Engineer: The target is the molybdopterin synthase sulfur carrier subunit from Acidobacteriota: MKREICIRVMFFASTADVVGKRTIEVLVPEGSKSKELFDKLIAEFPELSDKKLLFAVNQEYANGNEVLRDGDEVAIFTPVSGG

The starting design is a 94-residue minibinder: NKKDLSERQLDKLAIRIMIEIDDIAYQNSDEEEVEKKVEEKVDKIESKLKKKSLRILFKKLIPLLEGLAEDDKKNRKLFKVAIKVAKKYLKEAQ

Backbone model:
Amino acid sequence: MKREICIRVMFFASTADVVGKRTIEVLVPEGSKSKELFDKLIAEFPELSDKKLLFAVNQEYANGNEVLRDGDEVAIFTPVSGG
Amino acid sequence: NKKDLSERQLDKLAIRIMIEIDDIAYQNSDEEEVEKKVEEKVDKIESKLKKKSLRILFKKLIPLLEGLAEDDKKNRKLFKVAIKVAKKYLKEAQ
């Protein structure tokens, strides 16, 4: 039986508007990858899928393959337009 | 003594500073107060890093702040103040 870990997720600008909060805590199974967290967030807040997003796990840019640990901080923000 | 950081460490630091500046902008509505708090934070960093690292840091930070300013209409003016401070320090590190 997998125990759950707690991830602090921070949202910025328009992503915070979609979620209605700047920070939430999300429970995921121990061993989850960052992509699984993102998929869970999209399922809960479908409007996030309409945005181009950058992700950082503990201030390092993320590609979805990072294994999450209890207490990790995930930042979700938008790139500069026209990037 | 001042030090240099790797580019990876400077990426991480830029993201941390962006997060802290966002918090400053959300806790304060006054442009002058935001400017002061951003300057205080940036001054501490300037005291710890050599000019090469400072140039790289601010070149990474400014686009992050520009993204916030573009996407956050409510706090746009506050982020523009933070960008002005960052650009001032970048110029002084040249």
């Amino acid at each position: 039986m997998k125990r759950e870990i707690c991830i602090r997720v921070m949202f910025f600008a328009s992503t915070a508007d979609v979620v209605g909060k700047r920070t939430i805590e999300v429970l995921v199974p121990e061993g989850s990858k960052s992509k699984e967290l993102f998929d869970k967030l999209i399922a809960e807040f479908p409007e996030l899928s309409d945005k181009k997003l950058l992700f950082a796990v503990n201030q390092e840019y993320a590609n979805g393959n990072e294994v999450l640990r209890d207490g990790d901080e995930v930042a979700i923000f938008t790139p500069v337009s026209g990037g | 003594n001042k030090k240099d950081l790797s580019e990876r460490q400077l990426d991480k630091l830029a993201i941390r500073i962006m997060i802290e500046i966002d918090d400053i902008a959300y806790q304060n509505s006054d442009e002058e107060e935001v400017e002061k708090k951003v300057e205080e934070k940036v001054d501490k960093i300037e005291s710890k890093l050599k000019k090469k690292s400072l140039r790289i840091l601010f070149k990474k930070l400014i686009p992050l702040l520009e993204g916030l300013a573009e996407d956050d209409k409510k706090n746009r003016k506050l982020f523009k103040v933070a960008i002005k401070v960052a650009k001032k320090y970048l110029k002084e590190a040249q």

Where do they meet?

Analyst: Binder helix 1 lies across target strand residues M10, F12 and Y61, reaching R22, Q59 and E60 in loops and at the strand edges. Helix 3 and the following loop meet target A13, S14, F77, T78 and S81. All the structures and binding effects here come from computation, not measurement.

Engineer: Binder I15 rests against target Q59 and Y61, D22 contacts target F12 and forms a salt bridge with target R22, and D72 touches target A13. Would I15M/D22I/D72W alter binding?

Analyst: Yes, predicted binding is far weaker, and the binder sits differently. M15 keeps the same partners, but I22 meets target F77 and W72 meets target V80. Losing the salt bridge may contribute, though the three changes cannot be separated.

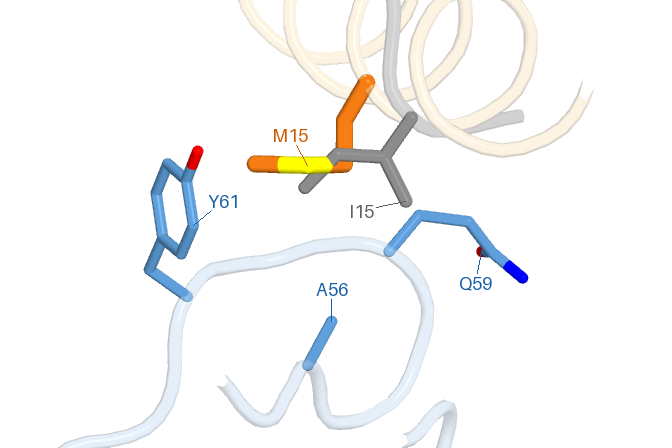
I15M beside target A56, Q59 and Y61, with the old side chain gray, the new one orange and target residues blue. Here and below, any dashes link polar atoms that lie close in one sampled model; the text follows the consensus of the predictions, so the two can differ.

Engineer: In helix 1, I15 contacts target Q59 and Y61, R16 grazes target Q59, and I19 lies against target M10 and F12. Does I15V/R16L/I19V make the binder less effective?

Analyst: Yes, much less in the prediction, which finds no reliable placement. Valine is a carbon shorter than isoleucine, so both valines may leave the hydrophobic interface underfilled.

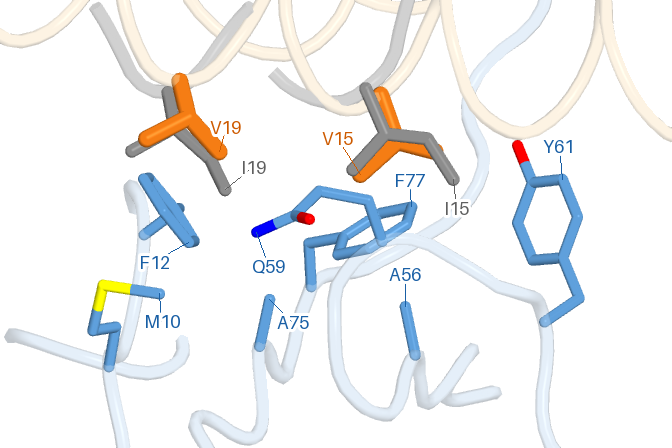
I15V and I19V with target M10, F12, Q59, Y61 and F77.

Engineer: Binder R8 forms a salt bridge with target E60. In helix 3, E70 hydrogen-bonds to target S81, and D71 to target S14 and T78. If we make R8D/E70A/D71P, do we lose affinity?

Analyst: Yes, predicted affinity falls sharply, and the docking becomes uncertain. D8 would put like charges together, alanine and proline lack hydrogen-bonding side chains, and proline may distort the helix end. Any of these could be responsible.

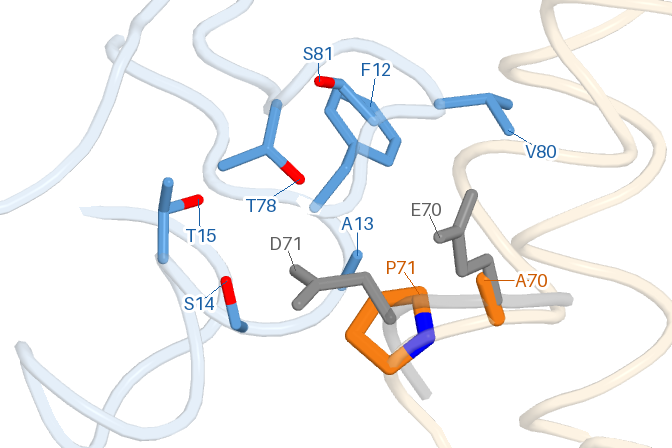
D71P and E70A near target S14, T78 and S81.

Engineer: I15 touches target Q59 and Y61, D23 pairs with target R22, and L68 contacts target F12. How does I15Y/D23Y/L68F fare?

Analyst: Far worse in the prediction, with no dependable binding arrangement. Three aromatic rings may be more than this interface can accommodate, and D23's charge is gone too.

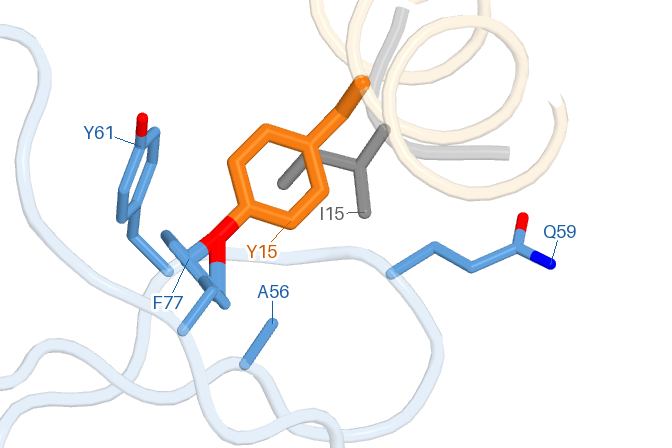
I15Y among target A56, Q59, Y61 and F77.

Engineer: P63 in helix 3 brushes target V80, while loop residue K74 has no lasting target contact. True or false: P63K/K74R binds less tightly than the starting design.

Analyst: False; it is predicted to bind more tightly, and becomes the best design so far. K63 still only brushes V80 and R74 has no regular partner, but binder D11 now contacts target Y61. The contacts explain little. Removing a proline might steady helix 3, although neither change is isolated.

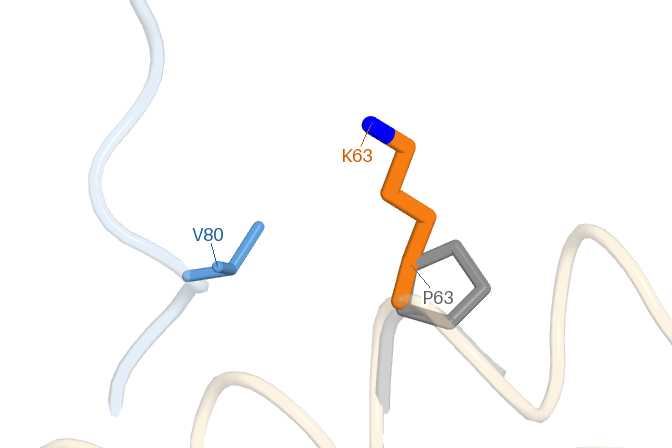
P63K beside target V80.

Engineer: With that pair carried forward, D11 lies against target Y61 and E66 against target V80. Is D11Y/E66F harmful or helpful?

Analyst: Very harmful, according to the prediction, and no convincing complex emerges. Touching an aromatic or hydrophobic residue does not guarantee room for a ring, so crowding is one possible cause.

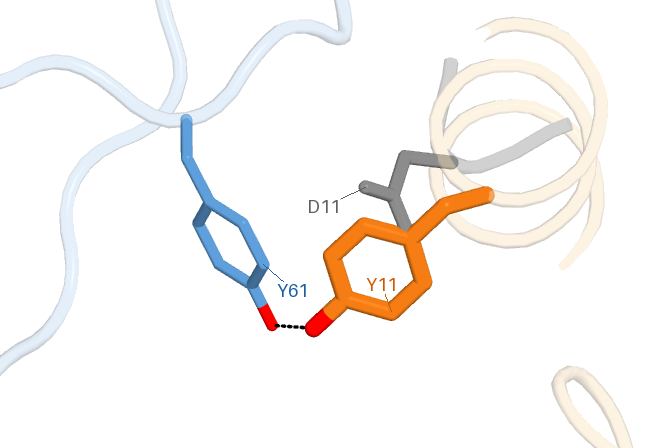
D11Y beside target Y61.

Engineer: M18 in helix 1 contacts target F77, E70 hydrogen-bonds to target S81, and R74 has no steady partner. Would M18W/E70M/R74Q bind any differently from the best design so far?

Analyst: Yes, more weakly, as modelled. W18 reaches target F12 and F77, but binder L64 loses F77, and M70 merely grazes S81. Q74 stays uninvolved. The lost hydrogen bonds or the tryptophan's bulk may outweigh the added contact.

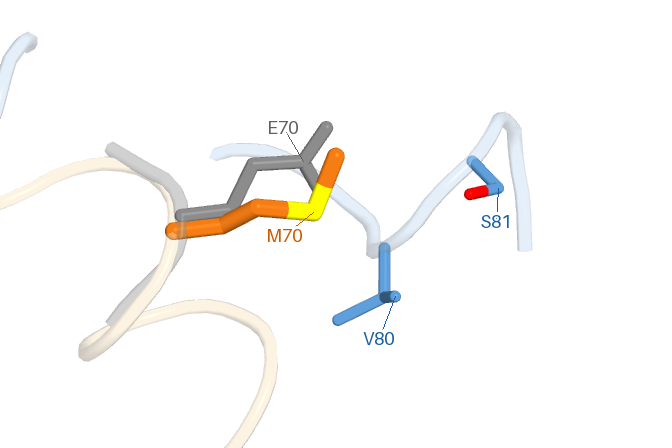
E70M near target V80 and S81.

Engineer: Y26 in helix 1 leans on target R22, and E33 in helix 2 makes no regular target contact. Does Y26Q/E33V make the binder less effective?

Analyst: No, it is predicted to be about equally effective, and is not kept. Q26 still leans on R22, V33 remains off the interface, and binder D23 loses its salt bridge to R22. Neither that bridge nor the tyrosine ring seems essential.

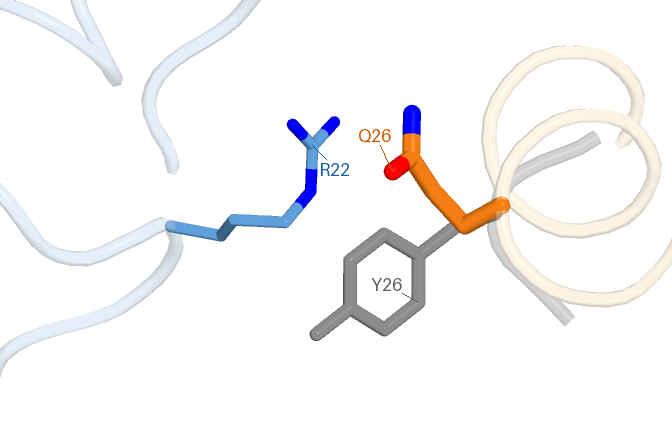
Y26Q beside target R22.

Engineer: Y26 touches target R22, E66 touches target V80, and loop residue K73 has no steady partner. If we make Y26Q/E66Q/K73P, do we lose affinity?

Analyst: No, we gain predicted affinity, and this becomes the best design so far. Q26 and Q66 keep their partners, and P73 finds none. D23's bridge disappears again, while D71 gains a backbone-to-backbone hydrogen bond with target S14 and regains one to target T78. Proline may stiffen the neighboring loop helpfully. The earlier tie involving Y26Q points toward E66Q or K73P, without separating them.

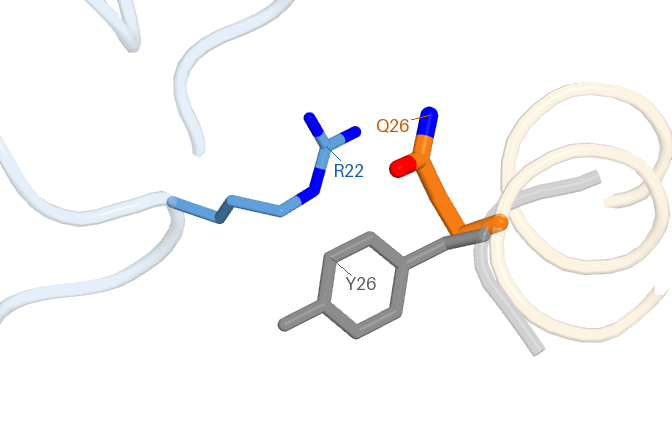
Y26Q next to target R22.

Engineer: Building on that design, I15 contacts target A56, Q59 and Y61, L64 contacts target F77, and E70 touches target V80 and bonds to S81. How does I15S/L64G/E70L fare?

Analyst: It is predicted to fare much worse, without a trustworthy pose. Serine and glycine remove hydrophobic bulk, glycine can loosen a helix, and leucine's side chain cannot hydrogen-bond. Both contact helices probably suffer.

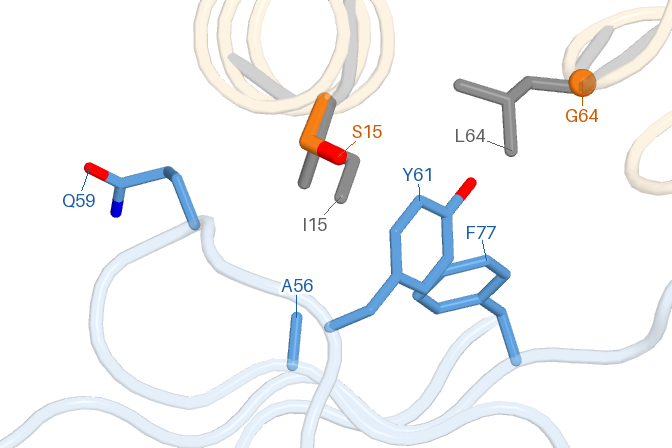
I15S and L64G laid onto the earlier design's pose, with target A56, Q59, Y61 and F77.

Engineer: D11 touches target Y61, Q26 touches target R22, and E70 bonds to target S81. True or false: D11N/Q26S/E70Q binds less tightly than the best design so far.

Analyst: True, by the prediction. N11 only skims target Q59 and Y61, and Q70 only skims target V80 and S81. Yet S26 hydrogen-bonds to R22, D23's bridge returns, and binder I19 and L68 pick up target M10 and F12, respectively. Those gains apparently fail to compensate. As with methionine at 70, the S81 bonds vanish, suggesting that the carboxylate matters.

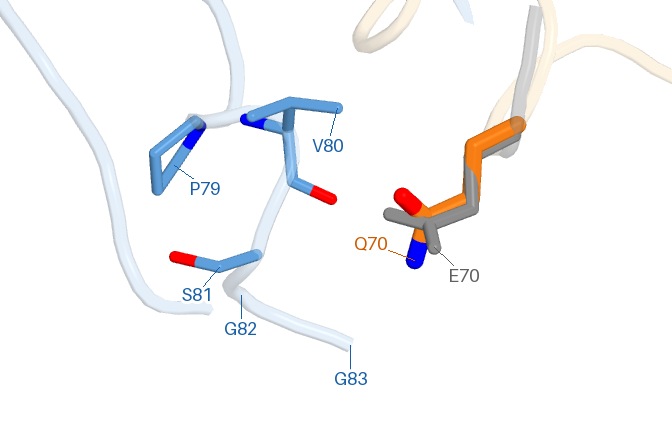
E70Q near target P79, V80 and S81.

Engineer: I15 sits against target A56, Q59 and Y61, Q66 against target V80, and D71 bonds to target S14 and T78. Is I15Q/Q66I/D71Q harmful or helpful?

Analyst: Severely harmful in the model, which cannot place the binder with confidence. Q15 brings a polar group into a largely hydrophobic contact, while Q71 is longer than aspartate and uncharged. Either could be costly, and I66's share is unknown.

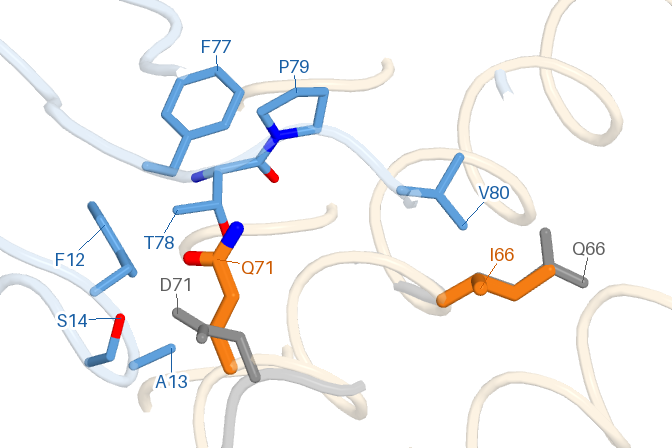
D71Q and Q66I laid onto the earlier design's pose, with target S14, T78 and V80.

Engineer: Binder E32, I62 and K80, in helices 2, 3 and 4, have no steady target contacts. Would E32K/I62T/K80E alter binding?

Analyst: No, predicted binding is essentially unchanged, so the best design so far stands. The replacements also make no regular contact, which probably explains why even charge reversals are tolerated.

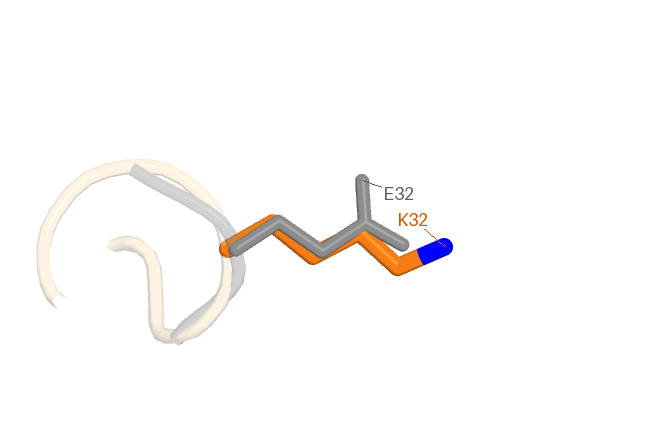
E32K, with no target residue near enough to draw.

Engineer: Binder G67 lightly touches target T78, P79 and V80, D71 bonds to target S14 and T78, and D72 contacts target A13. Does G67D/D71Q/D72L make the binder less effective?

Analyst: Yes, far less, as computed, and its position is unresolved. A side chain at 67 may collide with the target loop, while Q71 may disrupt the neighboring hydrogen bonds.

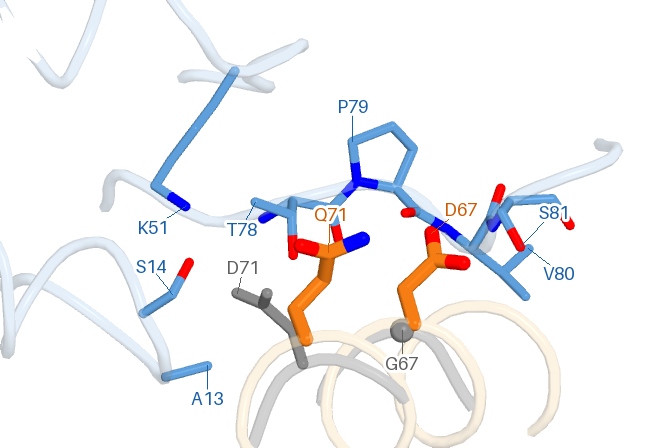
D71Q and G67D laid onto the earlier design's pose, with target S14, T78, P79 and V80.

Engineer: Binder D22 contacts target F12 and pairs with target R22, while D71 bonds to target S14 and T78. If we make D22Y/D71E, do we lose affinity?

Analyst: Yes, a great deal of predicted affinity, and no credible pose remains. Tyrosine cannot form the salt bridge. Glutamate keeps the charge at 71 but may overshoot its partners.

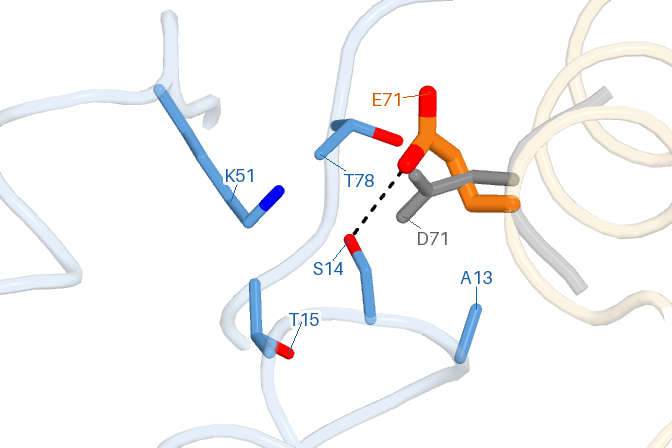
D71E near target A13, S14, T15 and T78.

Engineer: E32 and K41 in helix 2, and L61 in helix 3, lack lasting target contacts. How does E32K/K41Y/L61T fare?

Analyst: About equally in the prediction, and it is not carried forward. None of the new side chains engages the target, so the interface presumably stays much the same.

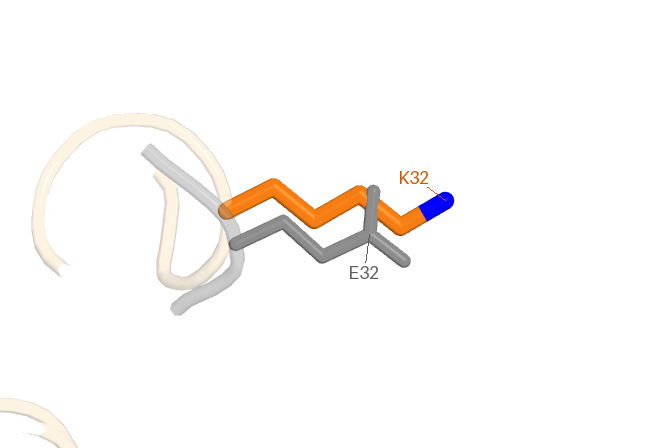
E32K, with no target residue within drawing range.

Engineer: D11 contacts target Y61, L64 contacts target F77, and D71 bonds to target S14 and T78. True or false: D11Q/L64M/D71E binds less tightly than the best design so far.

Analyst: True; predicted binding is far weaker. Q11 hydrogen-bonds to Y61, and binder K12, R16 and M18 gain contacts. But M64 leaves F77, and E71 keeps only target A13 and a bond to S14. Binder I15 loses target A56, Q66 loses target V80, and E70 loses its bond to the target S81 backbone. The longer acid or the methionine may unseat helix 3.

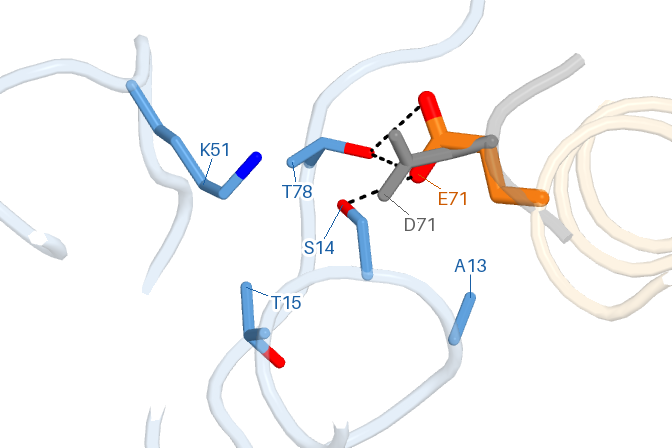
D71E with target A13, S14, T15 and T78.

Engineer: Which design is best overall?

Analyst: The one carrying Y26Q/P63K/E66Q/K73P/K74R, predicted to bind better than the start through a confidently modelled interface: NKKDLSERQLDKLAIRIMIEIDDIAQQNSDEEEVEKKVEEKVDKIESKLKKKSLRILFKKLIKLLQGLAEDDPRNRKLFKVAIKVAKKYLKEAQ

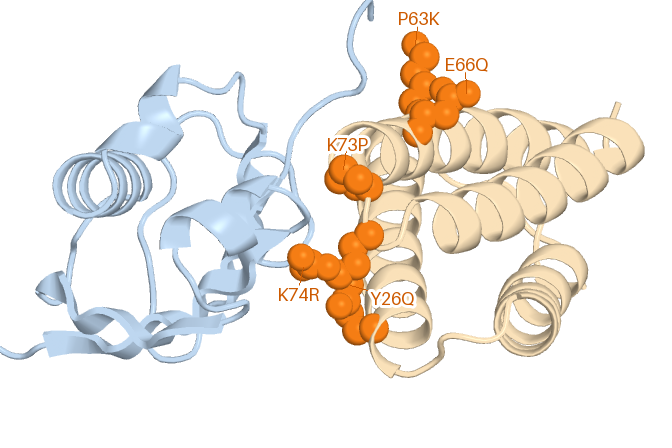
The final complex, with the target pale blue, the binder pale orange and side chains that differ from the start as orange spheres.

Engineer: What does this target want from a binder?

Analyst: The predictions favor medium-sized hydrophobic side chains on the target's strands: I15 against target A56, Q59 and Y61, I19 against target F12, and M18 and L64 against target F77. Around them they favor R8 opposite target E60, D22 opposite target R22, E70 bonding to target S81, and the short acid D71 bonding to target S14 and T78. Position 26 accepts glutamine, and the gains come with modest changes in helix 3 and the following loop.

They disfavor added aromatic bulk at the interface, smaller or polar residues at 15, and replacing the acids at 22, 70 or 71, even with close relatives at the latter two. Since every design combines changes, these preferences remain inferences about individual positions.